The starting design is an antibody Fv set against the bacterial Clp protease adapter ClpS. Its heavy and light chains together cover a patch of target loops and adjoining helices. Every structure here is a computer model, and every binding outcome is predicted from those models rather than measured.

Target: MSAMNEQDPRHQEGVAVKERPETRKPPMYQVIMHNDDYTPMEFVVGVLQVVFNKSVPVAHEIMLSVHKGGRGMCGVFPHEVAVAKMNKVHKMARANQFPLRCSVEAT

Starting design: VH: QVQLQQPGAELVKPGASVKLSCKASGYTSDKIFMNWVKQRPGQGLEWIGNILPADGFINYNERFKSKATLTVDTSSSTAYMQLSSLTSDDSAVYYCARDSPESRGIAYWGQGTLVTVSA VL: EIVMTQAAPSVPVTPGESVSISCRSSKSLLNIFGLTFLYWFLQRPGQSPQLLIYRVSNRDSGVPDRFSGSGSGTAFTLRISRVEAEDVGVYYCLQHLYSSYTFGAGTKLELK

Backbone model:
Amino acid sequence: MSAMNEQDPRHQEGVAVKERPETRKPPMYQVIMHNDDYTPMEFVVGVLQVVFNKSVPVAHEIMLSVHKGGRGMCGVFPHEVAVAKMNKVHKMARANQFPLRCSVEAT
Amino acid sequence: QVQLQQPGAELVKPGASVKLSCKASGYTSDKIFMNWVKQRPGQGLEWIGNILPADGFINYNERFKSKATLTVDTSSSTAYMQLSSLTSDDSAVYYCARDSPESRGIAYWGQGTLVTVSA
Amino acid sequence: EIVMTQAAPSVPVTPGESVSISCRSSKSLLNIFGLTFLYWFLQRPGQSPQLLIYRVSNRDSGVPDRFSGSGSGTAFTLRISRVEAEDVGVYYCLQHLYSSYTFGAGTKLELK
């Protein structure tokens, strides 16, 4: 079952239930990892596996995108989940003395 | 070359607070941790904590969490450590020490500030 | 808390000798990413500590090649070949596994 979406806007949110609008997913956000030239590649791969559940080959591809392209997309999530994953990356990195940074960006 | 400038000495009274400074010059980056280390006369080294200037994230040694407060002023490239409720046990040399990218740990040391807590 | 033990508080040496200084940790310093953050510092009399060896075996820039580091897991060694007078001082090991640093108590290198 898809996550209940939030309607919006100027529409009648929560006042009277009419049917049809279409079911909508919540807005989704991407978590972007940024290159810093200090964080070891092995750590980046480990974070991608632990926080984003990436397989080793996929984590390595994303790590190379970060290293060579300056940024890599780690996953797409609802806003609260994206922020939680970003914060987990930062906490893990800082606990290991690395400045690794992610951001949460609209899709 | 990274240079870390610390005042040479501070004389303080018991129960007071002191705020120690560490000014970085030369190559400086807000993505490099600044560490603080205590050394009592004739004793070994104790790590107090560190701070990442880029986001203000702090790691504390638990033994120092209620004693030390770490801050940075990125506009002046200066790190600070405030020591509170001073006692004679706080009399020591306090170093700031900066990580390097190559070492992924402490590489550059200031000259230290001698704090003397005396009635 | 990881305890770092330097069993010898001092080591007397004659210039030209080779010496080894040991450092042991209370648990393995190999992290889940395959990295070991183990460091050696020299503090000469009246001076700040100076980095010698980072991440077990890498010499810092400008450190003579007579200094070498080795070890893994819980046991680490700093070797100094052909000791010189300027090598006197206190040698500290340091680890930073996870969120805290722990220094060894130091080993003082003294001329006989």
């Amino acid at each position: 079952m898809s996550a209940m979406n939030e309607q919006d806007p100027r529409h009648q949110e929560g006042v009277a239930v009419k049917e049809r609008p279409e079911t909508r997913k919540p807005p989704m956000y991407q978590v972007i990892m940024h290159n810093d030239d200090y964080t070891p590649m092995e750590f980046v791969v480990g974070v991608l596996q632990v926080v984003f559940n990436k397989s080793v080959p996929v984590a390595h591809e994303i790590m190379l995108s970060v290293h060579k392209g300056g940024r890599g997309m780690c996953g797409v999530f609802p806003h609260e989940v994206a922020v939680a994953k970003m914060n987990k990356v930062h906490k893990m990195a800082r606990a290991n003395q690395f400045p690794l940074r992610c951001s949460v960006e609209a899709t | 070359q990274v240079q870390l400038q610390q005042p040479g000495a501070e004389l303080v009274k018991p129960g007071a607070s002191v705020k120690l400074s560490c000014k970085a010059s030369g190559y400086t980056s807000d993505k490099i941790f600044m560490n603080w280390v205590k050394q009592r006369p004739g004793q070994g080294l104790e790590w107090i904590g560190n701070i990442l200037p880029a986001d203000g994230f702090i790691n504390y040694n638990e033994r120092f969490k209620s004693k030390a407060t770490l801050t940075v002023d990125t506009s002046s490239s200066t790190a600070y450590m405030q020591l509170s409720s001073l006692t004679s046990d706080d009399s020591a040399v306090y170093y700031c020490a900066r990580d390097s990218p190559e070492s992924r740990g402490i590489a550059y040391w200031g000259q230290g500030t001698l704090v003397t807590v005396s009635a | 808390e990881i305890v770092m033990t330097q069993a010898a508080p001092s080591v007397p040496v004659t210039p030209g000798e080779s010496v080894s200084i040991s450092c042991r940790s209370s648990k393995s310093l190999l992290n889940i990413f395959g990295l070991t953050f183990l460091y050696w510092f020299l503090q000469r009399p009246g001076q700040s500590p100076q980095l010698l060896i980072y991440r077990v075996s890498n010499r810092d820039s400008g450190v003579p090649d007579r200094f070498s580091g080795s070890g893994s897991g819980t046991a680490f060694t700093l070797r100094i070949s052909r000791v010189e007078a300027e090598d006197v001082g206190v040698y500290y090991c340091l680890q930073h596994l996870y969120s805290s640093y722990t220094f060894g108590a130091g080993t003082k290198l003294e001329l006989k």

The prefixes H: and L: mark the antibody's heavy and light chains, and unprefixed residues belong to ClpS. Numbering is sequential along each chain.

H:Lys31, H:Ile32 and H:Pro101 gather around Tyr38. Arg94 lies against H:Phe33, H:Leu52 and H:Phe57 and forms a salt bridge with H:Asp55. Gln97 meets both chains, while L:Phe33 and L:Leu35 cover Phe43 and Pro40, respectively.

## Mutant 1

L:Phe37 rests on Phe98, and L:Tyr98 grazes Ala95, Asn96 and Gln97. Does leucine in place of L:Phe37, with glycine in place of L:Tyr98, weaken predicted binding?

No, it strengthens it, and this mutant becomes the parent sequence. L:Leu37 makes no lasting contact, but L:Phe33 reaches Phe98, and the L:Gly98 backbone hydrogen-bonds to Gln97. Glycine's flexibility may help the loop settle, though either substitution could be responsible.

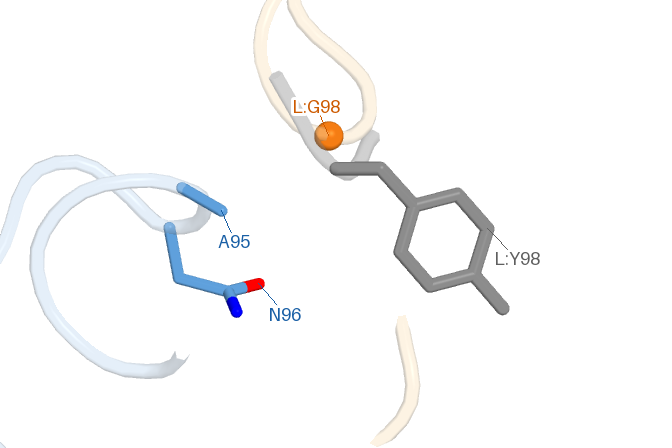
Glycine in place of L:Tyr98 near Ala95 and Asn96, with the old side chain gray, the new residue orange and target residues blue. Only one of the repeated predictions is pictured each time, with dashes for its possible hydrogen bonds; only those that persist from model to model count as bonds in the text.

## Mutant 2

H:Arg104 brushes Pro40 and Phe98, while L:His96 lies against Gln97. Would lysine in place of H:Arg104, with arginine in place of L:His96, be a step backward?

Yes, predicted binding worsens, so the parent sequence stays. H:Lys104 meets Phe98 as L:Phe33 leaves it, and L:Arg96 only skims Gln97. The looser fit at Gln97 may matter in this setting, but neither substitution can be blamed alone.

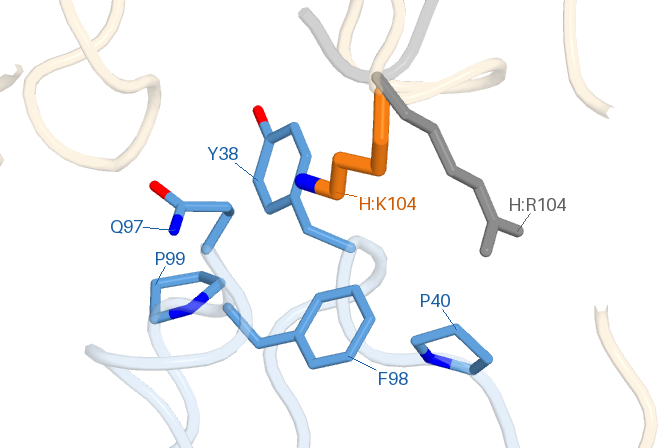
Lysine in place of H:Arg104, with Tyr38, Pro40 and Phe98.

## Mutant 3

H:Lys31 contacts Asp36, Tyr38 and Pro99, and L:Ser99 shares a backbone hydrogen bond with Ala95. With proline in place of H:Lys31 and lysine in place of L:Ser99, is the antibody expected to bind less or more avidly?

Far less avidly in the model, and both are dropped. The antibody shifts, H:Pro31 keeps only Pro99, and the light chain loses backbone bonds to Ala95 and Gln97. Disturbing two loops at once probably unsettles the fit.

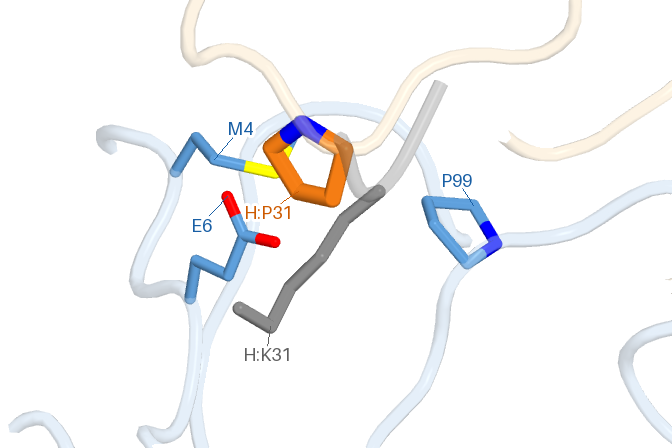
Proline in place of H:Lys31, with Met4, Glu6 and Pro99, and the old binder overlaid on the new pose.

## Mutant 4

H:Ala54 has no stable target contact, and H:Arg104 lightly touches Pro40 and Phe98. Does leucine in place of H:Ala54, with lysine in place of H:Arg104, sacrifice predicted binding strength?

No, computed strength improves, and both carry forward. H:Leu54 just reaches Arg94, Pro99 and Arg101, while H:Lys104 has no steady partner. The pose shifts, bringing H:Asp55 against Arg94 and giving H:Glu102 a backbone bond with Asp37. This reseating may matter more than either side chain's own contacts.

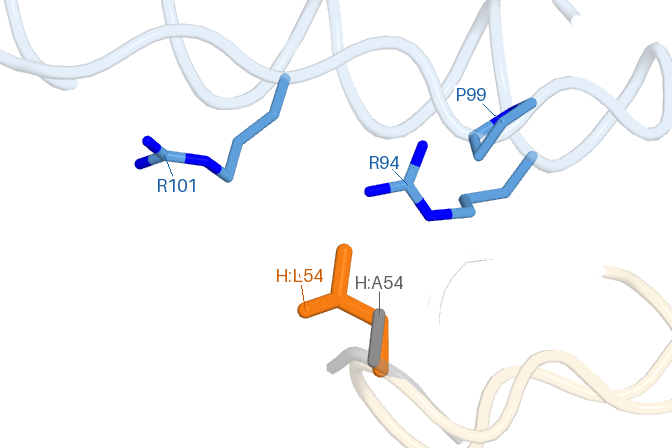
Leucine in place of H:Ala54, with Arg94, Pro99 and Arg101.

## Mutant 5

H:Tyr27 grazes Tyr38, and H:Glu102 bonds backbone to backbone with Asp37. Does leucine in place of H:Tyr27, with glutamine in place of H:Glu102, weaken modeled binding?

Yes, it does, and the parent sequence stands. H:Gln102 still bonds to the Asp37 backbone, but H:Leu27 leaves Tyr38. The cost may be indirect, since L:Leu35 loses Pro40 and L:His96 loses contacts with Asn96 and Phe98.

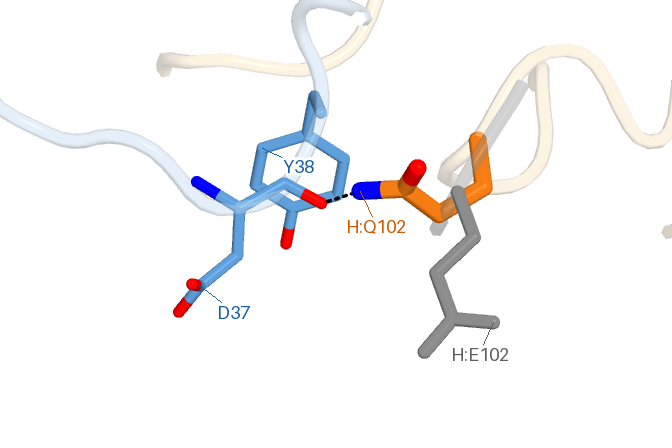
Glutamine in place of H:Glu102, with Asp37 and Tyr38.

## Mutant 6

H:Tyr27 skims Tyr38, H:Pro101 presses against it, and H:Asn50 hydrogen-bonds to Gln97. Would glycine in place of H:Tyr27, tryptophan in place of H:Asn50 and lysine in place of H:Pro101 be a step backward?

Yes, predicted binding worsens greatly, and none is kept. The model cannot place the antibody reliably, so contacts offer no explanation. One possibility is that bulky tryptophan crowds Gln97.

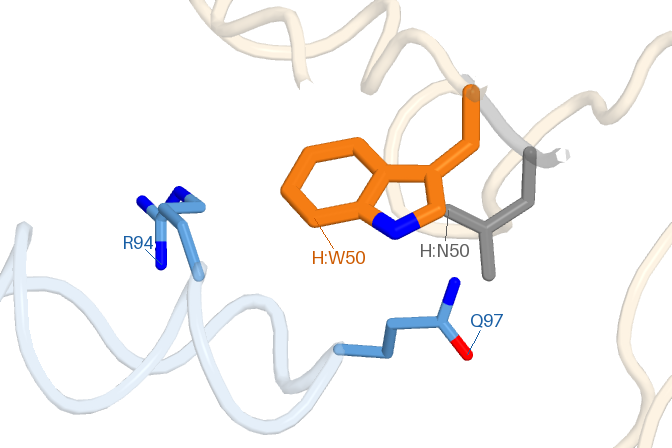
Tryptophan in place of H:Asn50, with Arg94 and Gln97.

## Mutant 7

L:His96 hydrogen-bonds to Gln97 and the Asn96 backbone and touches Phe98. Gln97 also bonds to the L:Ser100 backbone and rests against L:Tyr101. With arginine in place of L:His96, threonine in place of L:Ser100 and asparagine in place of L:Tyr101, is predicted binding less or more avid?

More avid in the model, and all three join the parent sequence. L:Arg96 only brushes Gln97, L:Thr100 retains the backbone bond, and L:Asn101 adds a hydrogen bond to Gln97. Pairing two amides plausibly helps, though that substitution is not tested alone.

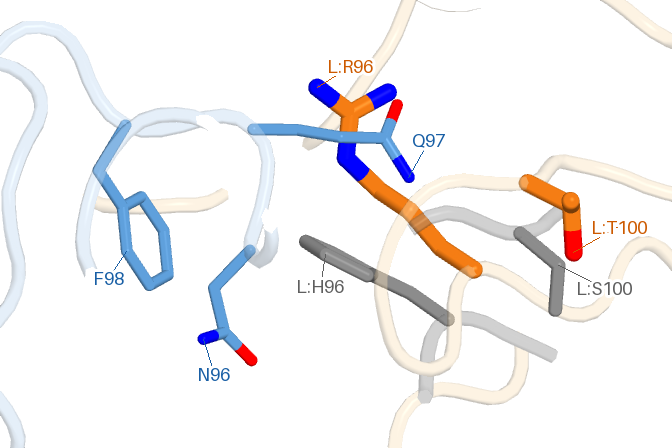
Arginine in place of L:His96 and threonine in place of L:Ser100, with Asn96, Gln97 and Phe98.

## Mutant 8

H:Ser100 and H:Ser103 graze Tyr38, and the latter also skims Pro40 and Phe98. Does glutamate in place of H:Ser100, with aspartate in place of H:Ser103, sacrifice modeled strength?

Yes, predicted strength falls, and both are discarded. Contacts change little beyond H:Asp103 settling against Pro40. Two added negative charges may be unwelcome near Asp36, Asp37 and these nonpolar rings.

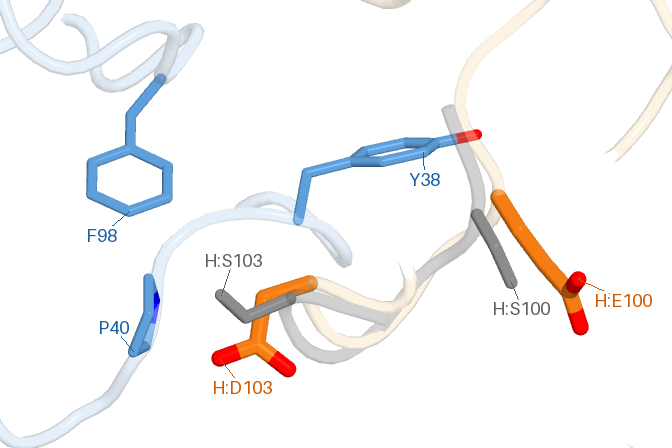
Aspartate in place of H:Ser103 and glutamate in place of H:Ser100, with Tyr38, Pro40 and Phe98.

## Mutant 9

H:Phe57 lies against Arg94, L:Arg96 brushes Gln97, and the L:Gly98 backbone bonds to Gln97. Do serine in place of H:Phe57, phenylalanine in place of L:Arg96 and tyrosine in place of L:Gly98 weaken predicted binding?

Yes, they do, leaving the parent sequence unchanged. Each position keeps its contact, but backbone bonds from H:Glu102 to Asp37 and L:Thr100 to Gln97 disappear, suggesting less well seated loops.

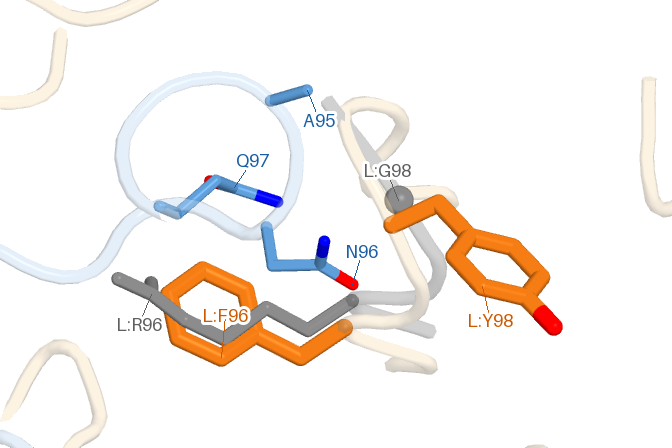
Tyrosine in place of L:Gly98 and phenylalanine in place of L:Arg96, with Ala95, Asn96 and Gln97.

## Mutant 10

H:Ser100 just reaches Tyr38, while H:Pro101 rests on Asp37 and Tyr38. Would arginine in place of H:Ser100, with aspartate in place of H:Pro101, set the binder back?

Yes, computed binding worsens, and neither is retained. H:Arg100 gains no contact, and H:Asp101 keeps Tyr38 but loses Asp37. Charge repulsion or the loss of proline's rigidity could contribute.

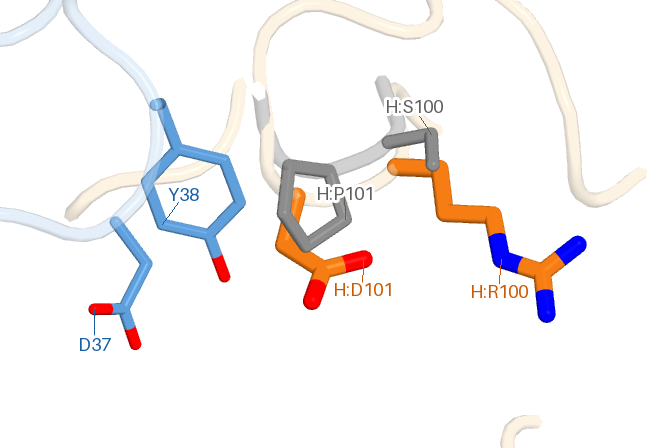
Aspartate in place of H:Pro101 and arginine in place of H:Ser100, with Asp37 and Tyr38.

## Mutant 11

H:Phe33 contacts Gln97 and Phe98, and H:Pro101 contacts Asp37 and Tyr38. With leucine in place of H:Phe33 and phenylalanine in place of H:Pro101, is this mutant expected to bind less or more avidly?

Less avidly, by prediction, so it is set aside. H:Phe101 keeps both partners, but H:Leu33 no longer reaches Phe98. Losing that aromatic contact may outweigh a new backbone bond between H:Ser103 and Tyr38.

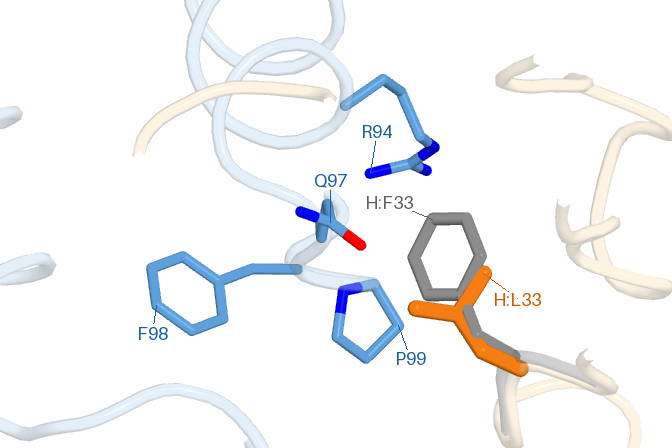
Leucine in place of H:Phe33, with Arg94, Gln97, Phe98 and Pro99.

## Mutant 12

H:Leu54 leans on Arg101, and L:Asn101 hydrogen-bonds to Gln97. Does phenylalanine in place of H:Leu54, with glutamate in place of L:Asn101, sacrifice computed strength?

Yes, predicted strength drops sharply, and the parent sequence stays. H:Phe54 still meets Arg101, whereas L:Glu101 loses the bond to Gln97. A poorly partnered charge at the interface is a plausible cause, although the larger ring may also contribute.

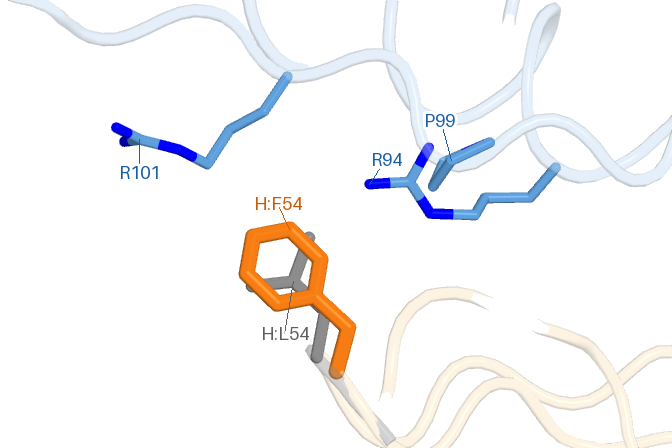
Phenylalanine in place of H:Leu54, with Arg94, Pro99 and Arg101.

## Mutant 13

H:Asp99 makes only glancing contact with Tyr38 and Gln97. Does alanine in place of H:Asp99 weaken predicted binding?

No, it strengthens it, and alanine carries forward. H:Ala99 fits against Tyr38. H:Lys104 now lies along Tyr38 and Pro40 and bonds to the Asp37 backbone, while H:Glu102 loses its bond there. Removing the charge probably eases burial beside the tyrosine ring.

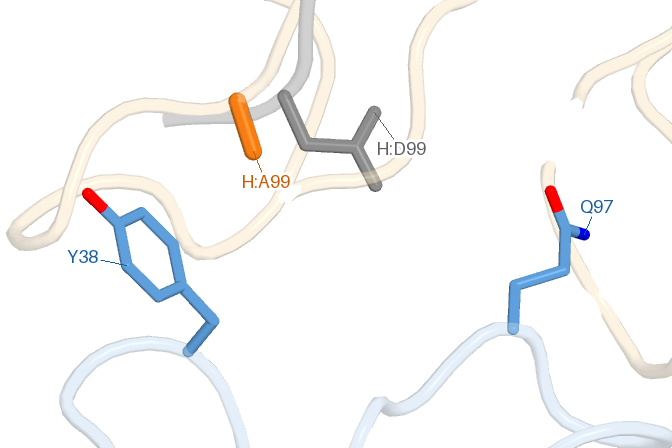
Alanine in place of H:Asp99, with Tyr38 and Gln97.

## Mutant 14

H:Ala99 sits against Tyr38, and L:Arg55 grazes Pro40. Would threonine in place of H:Ala99, with histidine in place of L:Arg55, be a step backward?

Yes, modeled binding worsens, and both are dropped. H:Thr99 only skims Tyr38, L:His55 has no lasting contact, and H:Lys104 loses Pro40. Branched threonine may fit less neatly than alanine, but its effect is not isolated.

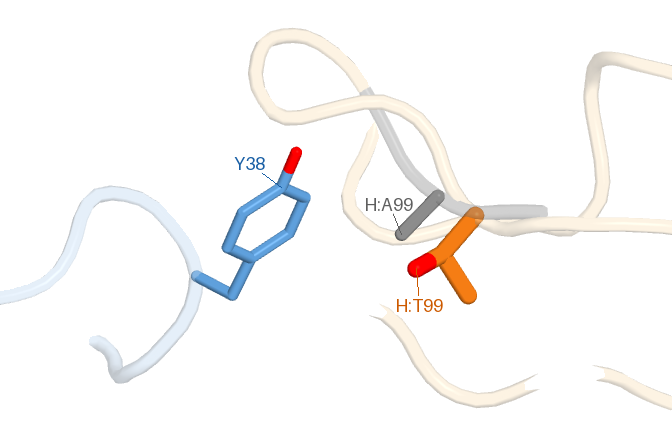
Threonine in place of H:Ala99, with Tyr38.

## Mutant 15

H:Asp55 forms the salt bridge with Arg94. In the current parent sequence, L:Arg96 bonds to the Asn96 and Gln97 backbones and lies against Gln97 and Phe98. With tyrosine in place of H:Asp55 and leucine in place of L:Arg96, is predicted binding less or more avid?

Far less avid in the model, and neither is kept. No dependable pose emerges, so the new contacts are unknown. Removing two polar anchors together is a reasonable explanation.

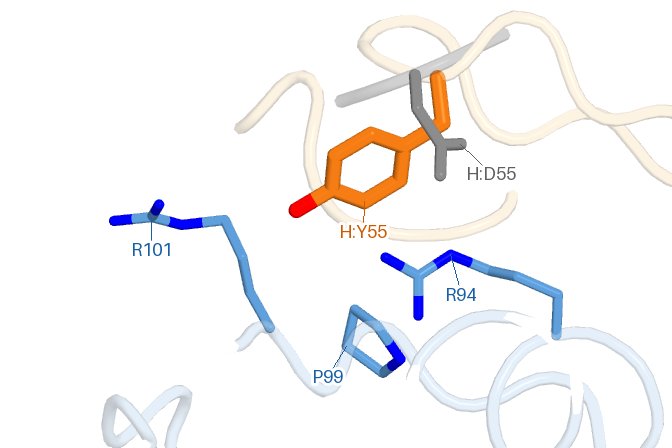
Tyrosine in place of H:Asp55, with Arg94, Pro99 and Arg101.

## What the predictions favor

Mutant 13 is the best design overall, predicted to bind far better than the start. It carries H:Leu54, H:Ala99, H:Lys104, L:Leu37, L:Arg96, L:Gly98, L:Thr100 and L:Asn101, of which only H:Ala99 is tested alone.

Final design: VH: QVQLQQPGAELVKPGASVKLSCKASGYTSDKIFMNWVKQRPGQGLEWIGNILPLDGFINYNERFKSKATLTVDTSSSTAYMQLSSLTSDDSAVYYCARASPESKGIAYWGQGTLVTVSA VL: EIVMTQAAPSVPVTPGESVSISCRSSKSLLNIFGLTLLYWFLQRPGQSPQLLIYRVSNRDSGVPDRFSGSGSGTAFTLRISRVEAEDVGVYYCLQRLGSTNTFGAGTKLELK

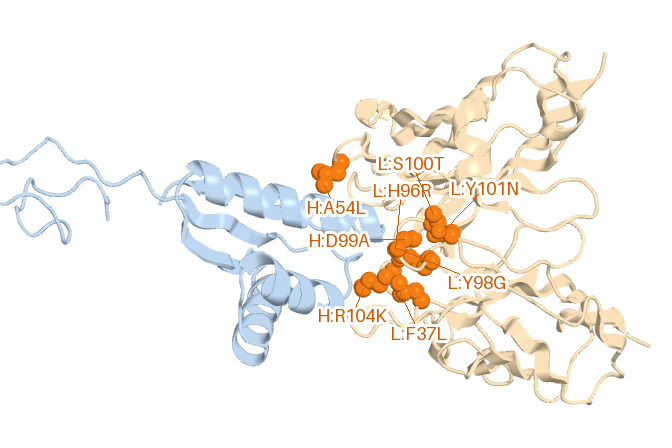
The final complex, with ClpS pale blue, the antibody pale orange and side chains that differ from the start as orange spheres.

The predictions favor surrounding Gln97 with hydrogen bonds, from the amides of H:Asn50 and L:Asn101, from L:Arg96, and from the backbones of L:Gly98 and L:Thr100. Beside them, small L:Ser99 holds Ala95. Arg94 is suited by acidic H:Asp55, flanked by nonpolar H:Leu52 and H:Phe57, with H:Leu54 reaching Arg101.

At Tyr38, the models prefer nonpolar neighbors such as H:Ile32, H:Pro101 and small H:Ala99, with long H:Lys104 reaching the Asp37 backbone. Aromatic H:Phe33 and L:Phe33 cover Phe98 and Phe43, respectively.

Although the evidence comes mostly from combined substitutions, the predictions argue against adding acidic side chains beside Tyr38 or Gln97, replacing the small residues around Ala95 and Gln97 with bulky ones, and giving up the salt bridge to Arg94.